Target, a MarR-family transcriptional regulator from Actinomycetes: MYMSDDNKPIGWWLKELDRLIEASLDSVLATEGLSRRQWQALNAASEEQPIAVALAPFLAGDPAELAAVTDPLAGRGWLDGEQLTPAGRAALDRLTERMTAQRRRLTAGIDATEYAMAVDVLRRMAVNARS

Starting nanobody, the first template, numbered sequentially from its first residue: QVQLVESGGGSVQAGGSLRLSCAASGTTYLIVKLGWFRQAPGKEREGVAALNTEDGRTYYADSVKGRFTVSLDNAKNTVYLQMNSLKPEDTALYYCAATEAPAGGALRPDRYDYWGQGTQVTVSA

Predicted starting complex, target first:
């Protein structure tokens, strides 16, 4: 269904943009069959951070949930314990290249001044909403 | 398409402090990590401190932890390195670097796409 963009309020755009940004990330991860938590595990390994520590905010300390994230990555040969393997590094590099490309598409035709202004306005609205 | 310009280098006695600045311009909203690197004469370039611009997470080399602090002023597109308790071993050419890559080793020079020309820090005994 087509709706006029000129009549949509900022709250509609915030929800739609958040949805689209999340879908974009999921689309990239789908090219390698990965979940969001698995991506975060690979990223933590690339920084030599303990994966359990990195994922703690999301897993509520459940060891079974942690294993469900990491066991498939180990099964692919991308992790060896907490360490990112060469194959895991190659996969991370492929995902990173795709994420960078999607970020560039998101901001196509939007210059740095426009972007900075939008971010500042949203930040100021958030401050107002808390007061 | 990002340009980086460092400033704030100079000479200081051991125990002193300096604050380095790195002004970023161009397509800076694409940058995910900003880092400080250094190279002493006859040594390899090494990571000193870095900051993820999206979540604010910071990274430090063991040799500088507790003495150096990296920070970002988003409004000015400027990253800072506050260097306290300076030692002669900190003497080096300090570089600012930036990358669009969301992962892959914040203190690894080979992961950074854009580089400044460097600012000299000299710490005398």
């Amino acid at each position: 269904m087509y709706m006029s963009d000129d009549n949509k309020p900022i709250g509609w755009w915030l929800k739609e943009l958040d949805r689209l940004i999340e879908a974009s990330l999921d689309s990239v991860l789908a090219t390698e069959g990965l979940s969001r938590r698995q991506w975060q595990a690979l990223n933590a390994a690339s920084e030599e951070q303990p994966i359990a520590v990195a994922l703690a905010p999301f897993l509520a300390g459940d060891p079974a949930e942690l294993a469900a994230v990491t066991d498939p990555l180990a099964g692919r040969g991308w992790l060896d314990g907490e360490q990112l393997t060469p194959a895991g590094r190659a996969a991370l590099d492929r995902l990173t290249e795709r994420m960078t490309a999607q970020r560039r598409r998101l901001t196509a035709g939007i210059d740095a001044t426009e972007y900075a202004m939008a971010v500042d306005v949203l930040r100021r609205m958030a401050v107002n909403a808390r007061s | 398409q990002v340009q980086l310009v460092e400033s704030g280098g100079g000479s200081v006695q051991a125990g002193g402090s300096l604050r380095l600045s790195c002004a970023a311009s161009g397509t800076t909203y694409l940058i995910v990590k900003l880092g400080w690197f250094r190279q002493a004469p006859g040594k390899e370039r090494e990571g000193v401190a870095a900051l993820n611009t999206e979540d604010g997470r910071t990274y430090y080399a063991d040799s500088v932890k507790g003495r150096f602090t990296v920070s970002l002023d988003n409004a000015k597109n400027t990253v800072y390195l506050q260097m306290n308790s300076l030692k002669p071993e900190d003497t080096a050419l300090y570089y600012c670097a930036a990358t669009e890559a969301p992962a892959g080793g914040a203190l690894r020079p080979d992961r950074y796409d854009y580089w400044g020309q460097g600012t000299q820090v000299t710490v005398s005994a």

Every structure and every effect on binding described here comes from computation; none has been measured in the laboratory.

## Trial 1: p.Tyr29Asp + p.Val32Leu

Both mutations fall in CDR1. The template's Tyr29 lies against target residues Thr107, Asp111, Ala112 and Tyr115, and its side chain hydrogen-bonds to the backbone of Ile110. Val32 only grazes target Arg103. With both changes, predicted affinity falls sharply, and the template stays as it was. The model no longer settles on a reliable placement, so no new contacts can be read. A likely contributor is Asp29, which trades a broad aromatic ring for a small negative charge near the target's own Asp111; the part played by Leu32 is not separated.

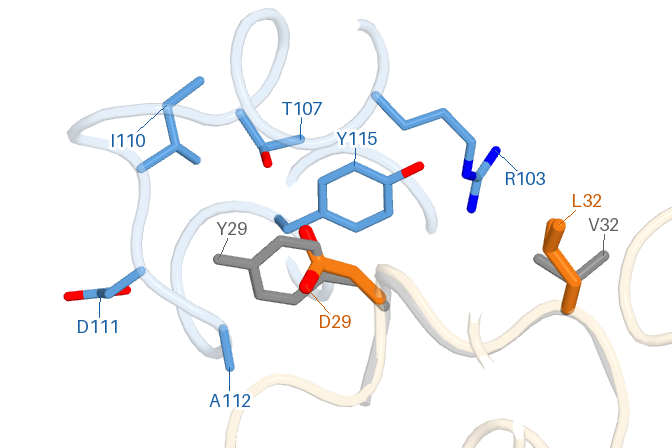
p.Tyr29Asp + p.Val32Leu laid onto the earlier design's pose, with the old side chains gray, the new ones orange, and target residues Arg103, Thr107, Ile110, Asp111, Ala112 and Tyr115 blue. Dashes in these pictures mark polar contacts in a single prediction; the text counts only contacts that most of the models share.

## Trial 2: p.Gly105Tyr

Gly105, in CDR3, has no side chain; its backbone hydrogen-bonds to target Glu47. Tyrosine puts a large aromatic group there. The model sees essentially no change in binding, and the template is kept. Tyr105 retains the backbone bond, packs against Ser46 and Leu92 of the target, and hydrogen-bonds to Asp93. Elsewhere, though, the binder's Leu30 loses its packing on Arg104, Lys33 its salt bridge with Glu47, and Arg57 its hydrogen bond to Gln49. The new contacts may simply be offset by those losses.

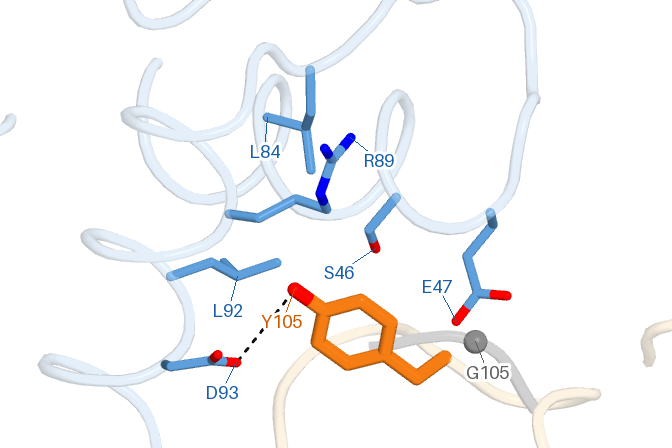
p.Gly105Tyr with target residues Ser46, Glu47, Leu84, Arg89, Leu92 and Asp93.

## Trial 3: p.Tyr29Gln + p.Gly105Tyr

The tyrosine at 105 is tried again on the same template, now with glutamine replacing Tyr29 and its contacts around Thr107 to Tyr115. This pair is predicted to strengthen binding and becomes the new template. Gln29 still packs on Thr107, Asp111, Ala112 and Tyr115. Its side chain now hydrogen-bonds to the backbones of both Ile110 and Ala112, while its own backbone bonds to Arg103. Tyr105 again covers Ser46 and Leu92. Because Tyr105 alone made no difference, the gain probably depends on Gln29, whose polar side chain suits exposed backbone groups, either by itself or in combination with Tyr105.

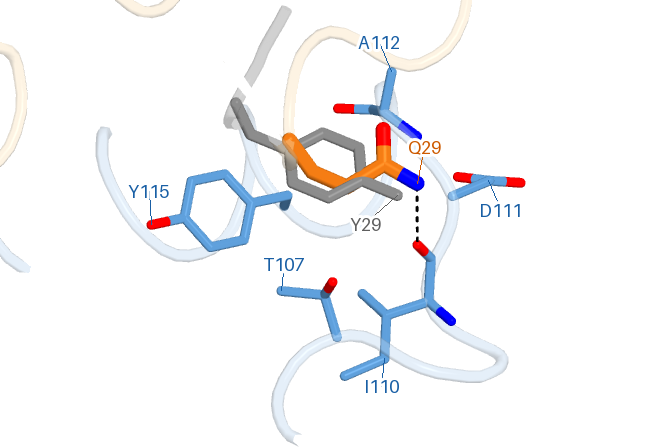
p.Tyr29Gln with target residues Thr107, Ile110, Asp111, Ala112 and Tyr115.

## Trial 4: p.Glu100Thr + p.Ala103Tyr

Both residues belong to CDR3. Glu100 forms a salt bridge with target Arg104 and a backbone hydrogen bond to Thr100; Ala103 nestles against Trp39 and Leu92. The double mutant is computed to be strongly unfavorable, so the template stands. Its pose is too uncertain to interpret. Threonine cannot supply the negative charge that Arg104 meets in the template, and tyrosine is much bulkier than alanine; either could be responsible.

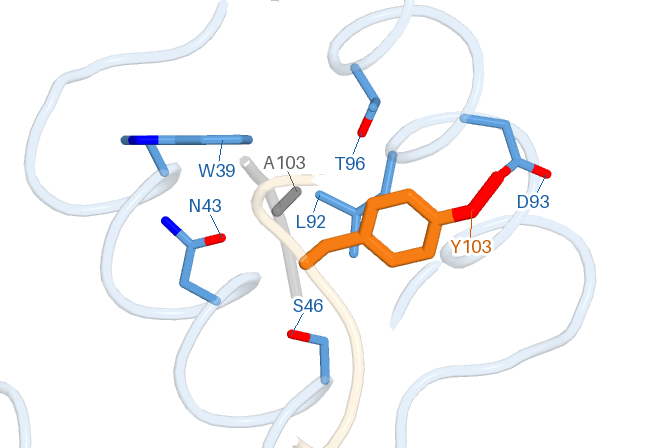
p.Ala103Tyr with target residues Trp39, Asn43, Ser46, Leu92, Asp93 and Thr96.

## Trial 5: p.Ile31Asp + p.Ala106Arg

Ile31 in CDR1 makes only marginal contact with target Arg103. Ala106 in CDR3 offers its backbone to Glu47 in a hydrogen bond. The altered binder is much less likely to bind, by the model, and is set aside with no dependable pose. On charge alone, Asp31 near Arg103 and Arg106 near Glu47 both look reasonable. The sheer size of arginine at a position held by alanine is one possible problem, but the contacts do not settle it.

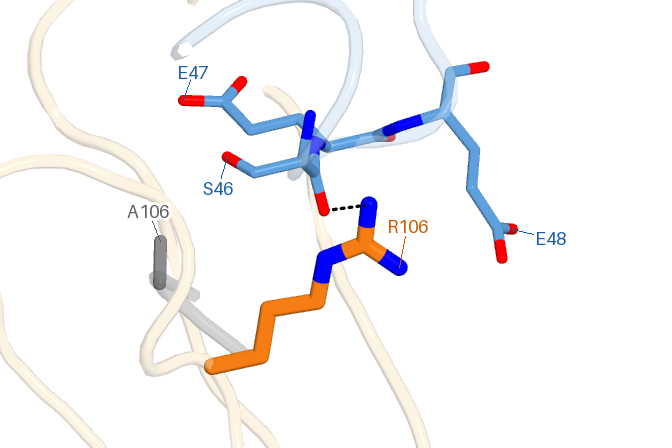
p.Ala106Arg with target residues Ser46, Glu47 and Glu48.

## Trial 6: p.Gly104Leu + p.Arg111Trp

Gly104 hydrogen-bonds through its backbone to target Asn43, and Arg111 forms a salt bridge with Asp93. Both sit in CDR3. Replacing them together brings a large predicted loss of affinity; the template does not change. The model finds no trustworthy arrangement for the pair. Tryptophan is uncharged and cannot form the salt bridge with Asp93, which may explain part of the loss, though leucine's added bulk at 104 is not ruled out.

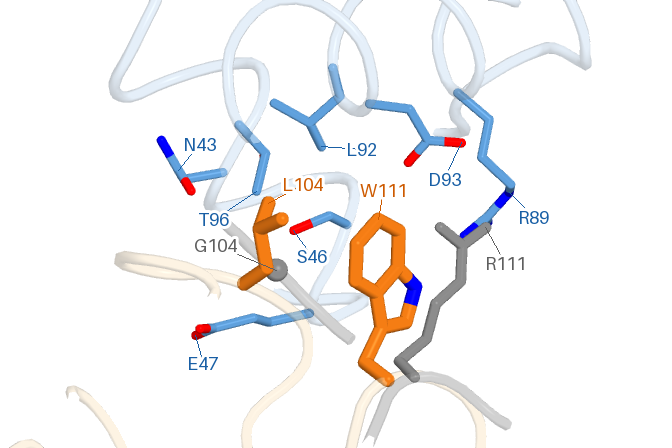
p.Gly104Leu + p.Arg111Trp with target residues Asn43, Ser46, Glu47, Arg89, Leu92, Asp93 and Thr96.

## Trial 7: p.Tyr59Asn + p.Tyr105Phe

Tyr59, in CDR2, rests on target Glu47. Tyr105 packs on Ser46 and Leu92 and holds Glu47 through its backbone. Mutated together, they are predicted to weaken binding severely, and the template is retained. Again the pose is unreliable. Phenylalanine differs from tyrosine only by a hydroxyl group, whereas asparagine gives up the whole ring, so position 59 is the more natural suspect, without proof.

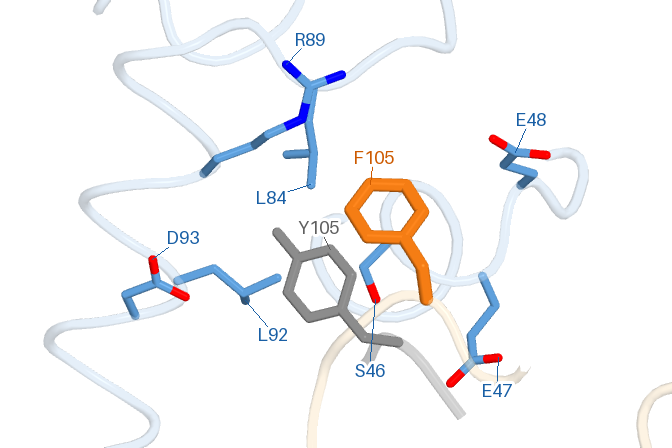
p.Tyr105Phe with target residues Ser46, Glu47, Glu48, Leu84, Arg89, Leu92 and Asp93.

## Trial 8: p.Ile31Asp + p.Glu100Asn

Asp31 returns, this time beside a change at Glu100, the partner of target Arg104 and, through its backbone, of Thr100. Predicted affinity drops steeply and the template remains in place. No confident contacts emerge. Asparagine is close to glutamate in polarity but carries no charge, so losing the salt bridge with Arg104 is a plausible cause; Asp31 may contribute too.

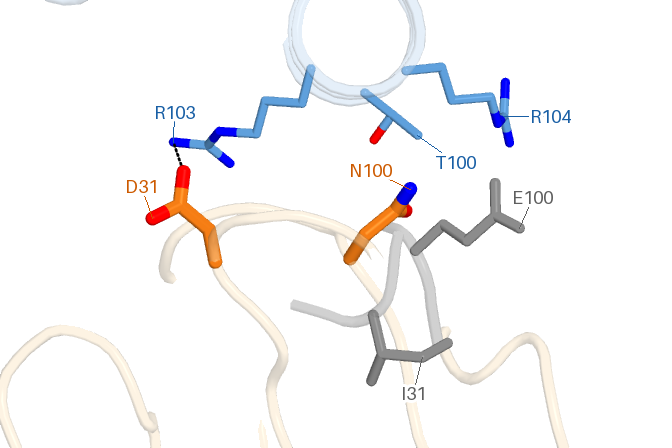
p.Ile31Asp + p.Glu100Asn with target residues Thr100, Arg103 and Arg104.

## Trial 9: p.Leu30Tyr

Leu30 in CDR1 packs on target Arg104. Tyrosine offers a larger, aromatic surface in its place. The model rates the two as equivalent, and the template is unchanged. Tyr30 makes the same contact with Arg104 and adds no other, which fits the flat result: extra size seems to buy nothing here.

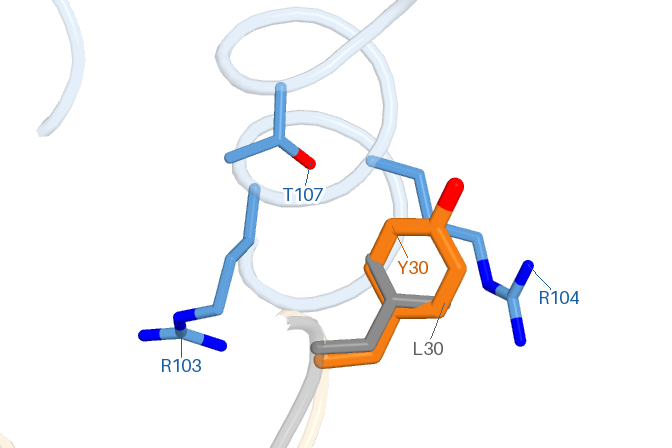
p.Leu30Tyr with target residues Arg103, Arg104 and Thr107.

## Trial 10: p.Tyr59Met + p.Pro102Asn

Tyr59 lies on target Glu47; Pro102, in CDR3, lies on Thr96 and Met99. The combination is computed to be highly unfavorable and is not carried forward. Met59 still touches Glu47 and also reaches Gln49. Asn102 keeps only a backbone hydrogen bond to Thr96, with no packing on Met99. A polar side chain is a poor match for hydrophobic Met99, which may account for some of the loss, but Met59 cannot be cleared.

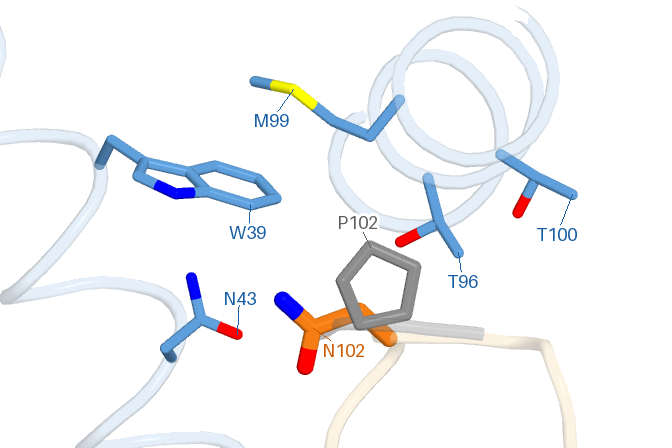
p.Pro102Asn with target residues Trp39, Asn43, Thr96, Met99 and Thr100.

## Trial 11: p.Thr28Ile + p.Gln29Leu

Thr28 sits at the edge of the interface, just reaching target Ala112. Gln29 packs along Thr107, Asp111, Ala112 and Tyr115 and bonds to the backbones of Ile110 and Ala112. Swapping both for hydrophobic residues makes binding far less likely, by the model, so the template persists. The pose cannot be trusted. Leucine's side chain cannot form hydrogen bonds, a probable handicap at 29, while the effect of Ile28 stays unknown.

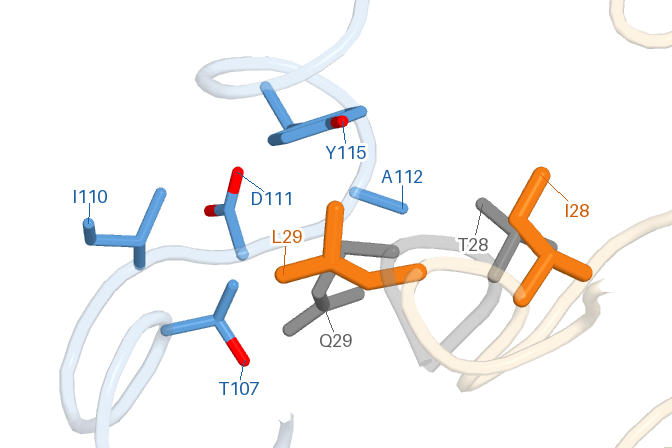
p.Thr28Ile + p.Gln29Leu with target residues Thr107, Ile110, Asp111, Ala112 and Tyr115.

## Trial 12: p.Leu30Asn

Position 30 is revisited: Leu30, packed on target Arg104, gives way to a smaller, polar asparagine. Predicted affinity rises, and this design becomes the template. Asn30 now hydrogen-bonds to Thr107, though framework residue Ala75 loses its contact with Asp120. The gain likely reflects polarity, since Tyr30, which made no such bond, brought no benefit.

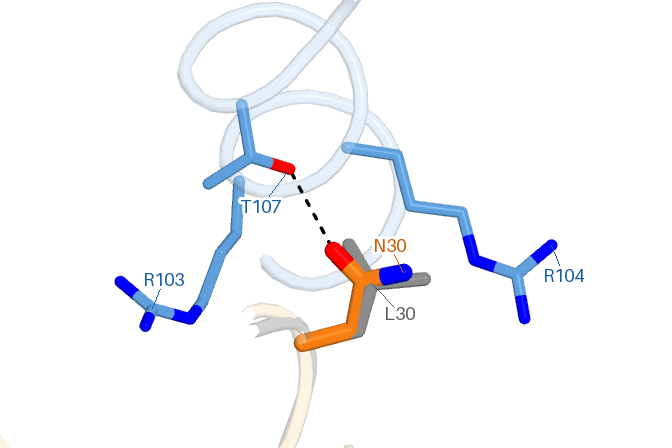
p.Leu30Asn with target residues Arg103, Arg104 and Thr107.

## Trial 13: p.Tyr59Phe

This mutation strips only the hydroxyl from Tyr59, the CDR2 residue resting on target Glu47. Binding is predicted to be about the same, and the template keeps its tyrosine. Phe59 packs on Glu47 just as before. The ring, rather than the hydroxyl, therefore seems to be what matters here.

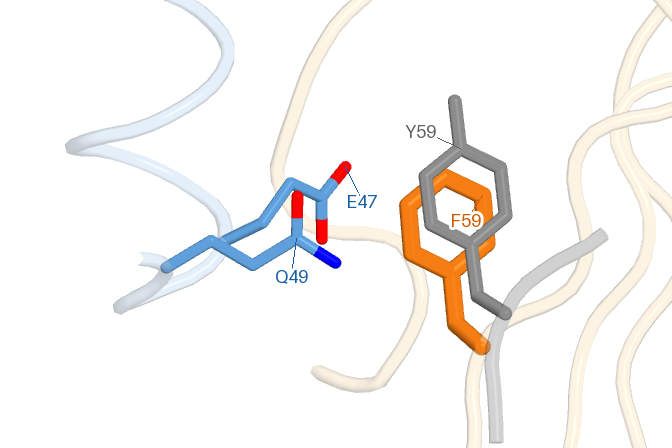
p.Tyr59Phe with target residues Glu47 and Gln49.

## Trial 14: p.Glu54Asp + p.Ala106Ser

Glu54 in CDR2 packs on target Arg103 and forms a salt bridge with it. Ala106 holds Glu47 by a backbone hydrogen bond. The pair is computed to be favorable and replaces the template. Asp54, one carbon shorter, keeps the salt bridge but not the packing. Ser106 keeps the backbone bond and adds a side-chain hydrogen bond to Glu47, while Tyr105 loses its own backbone bond there. Serine's small hydroxyl is a plausible source of the gain, but the two changes were never tested apart.

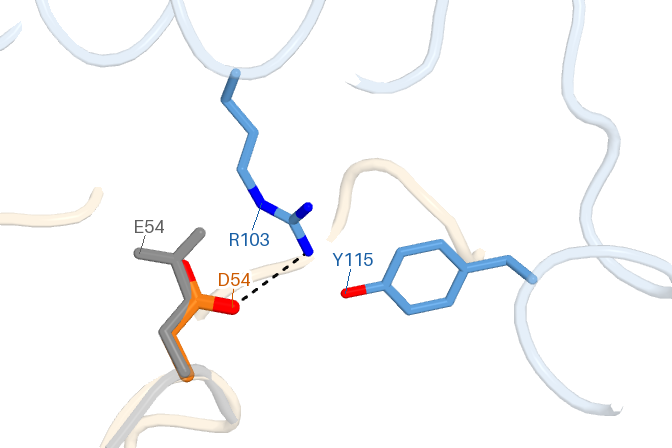
p.Glu54Asp with target residues Arg103 and Tyr115.

## Trial 15: p.Pro102Val

Pro102, packed on target Thr96 and Met99, is exchanged for valine, another compact hydrophobic residue. The change is predicted to strengthen binding, and the template moves on with it. Val102 still packs on Met99, leaves Thr96, and gains Thr100 and Arg103, along with a backbone hydrogen bond to Thr100. Gln29, Asn30 and Asp54 also pick up packing on Ile110, Arg104 and Arg103, respectively. Keeping a hydrophobic side chain beside Met99 while widening the contact probably helps.

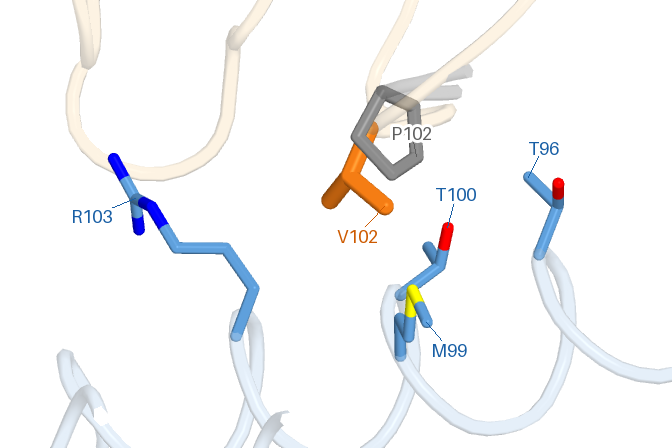
p.Pro102Val with target residues Thr96, Met99, Thr100 and Arg103.

## Trial 16: p.Arg57Lys

Arg57 in CDR2 hydrogen-bonds to target Gln49. Lysine preserves the positive charge. The model registers no meaningful difference, and the template is left alone. Lys57 makes no lasting contact with the target, and Gln29 loses its packing on Ile110. The bond to Gln49 therefore appears to contribute little.

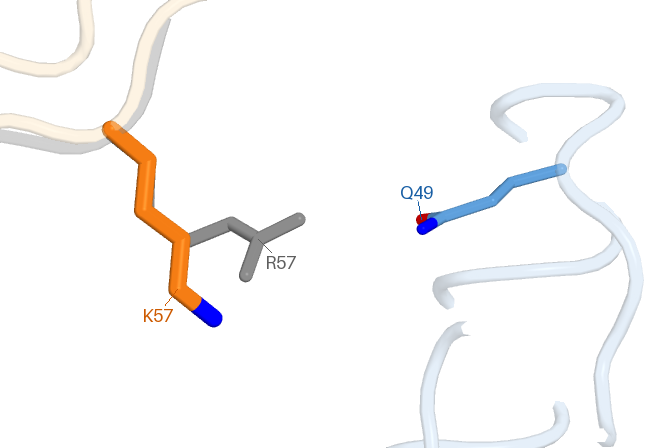
p.Arg57Lys with target residue Gln49.

## Trial 17: p.Gly104Asp + p.Tyr105Phe

Gly104 bonds through its backbone to target Asn43. Its neighbor Tyr105 packs on Ser46 and Leu92, its backbone again bonded to Glu47. This pair is predicted to weaken binding, plainly though not drastically, and the template holds. Asp104 keeps the bond to Asn43 and packs on it, but Phe105 moves from Ser46 and Leu92 to Glu47. Arg111 exchanges Asp93 for Glu47, Tyr59 lets go of Glu47, and Ala103 leaves Trp39. The lost hydrophobic contacts with Leu92 and Trp39 may explain the decline; neither mutation can be singled out.

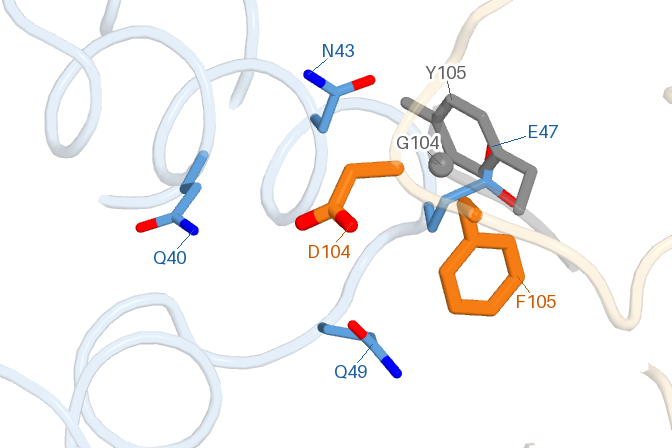
p.Gly104Asp + p.Tyr105Phe, the old binder laid onto the new pose, with target residues Gln40, Asn43, Glu47 and Gln49.

## Trial 18: p.Gln29Leu + p.Ser106His

Leu29 is tried once more, now with histidine replacing Ser106, whose backbone and side chain both bond to target Glu47. Predicted affinity collapses, and the template stays. Leu29 still packs on Thr107, Ala112 and Tyr115, but loses Ile110, Asp111 and the side-chain bonds to the backbones of Ile110 and Ala112. His106 keeps both bonds to Glu47 and packs on it. Those missing polar contacts at 29 are the likeliest cause, although histidine's bulk could matter too.

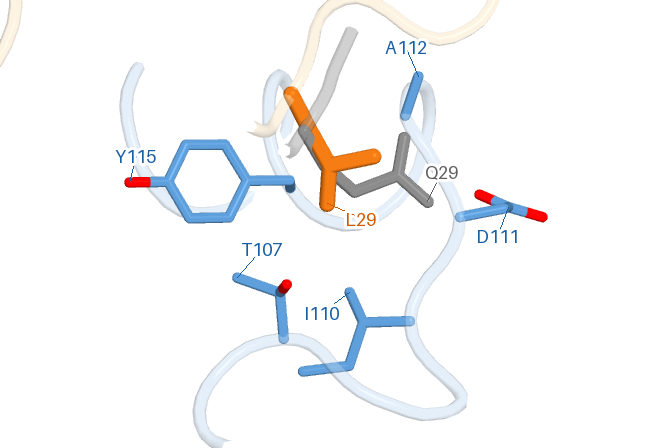
p.Gln29Leu with target residues Thr107, Ile110, Asp111, Ala112 and Tyr115.

## The best design

The design from trial 15 is the overall best, with a far higher predicted affinity than the starting nanobody. It carries p.Tyr29Gln, p.Leu30Asn, p.Glu54Asp, p.Pro102Val, p.Gly105Tyr and p.Ala106Ser.

Final sequence: QVQLVESGGGSVQAGGSLRLSCAASGTTQNIVKLGWFRQAPGKEREGVAALNTDDGRTYYADSVKGRFTVSLDNAKNTVYLQMNSLKPEDTALYYCAATEAVAGYSLRPDRYDYWGQGTQVTVSA

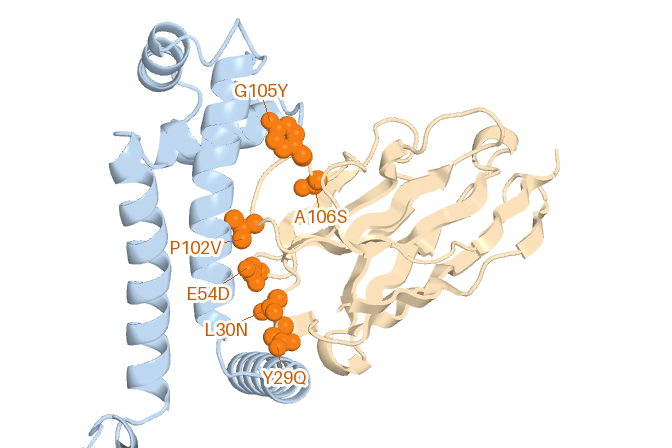
The whole final complex, target pale blue and binder pale orange, with the side chains that differ from the start as orange spheres.

## What this target wants from a binder

The predictions favor polar side chains in CDR1: glutamine at 29 to meet the backbones of Ile110 and Ala112, and asparagine at 30 to reach Thr107. Aspartate and leucine at 29 appear only in failing pairs.

The target's arginines call for acidic partners, Asp54 for Arg103 and Glu100 for Arg104. Both pairs that removed the charge at 100 fared badly. Arg111 answers the target's Asp93 in the same way, though its one replacement was also paired.

Position 102 favors a compact hydrophobic residue beside Met99, with valine ahead of proline. Position 59 favors an aromatic ring on Glu47. Tyr105 covers Ser46 and Leu92, but showed no benefit alone. Residues 103, 104 and 106 are best kept small, with serine at 106 a promising choice; larger side chains there occur only in losing pairs, so this advice is tentative. So is the advice to avoid aspartate at 31. Position 57 tolerates lysine and offers little to gain.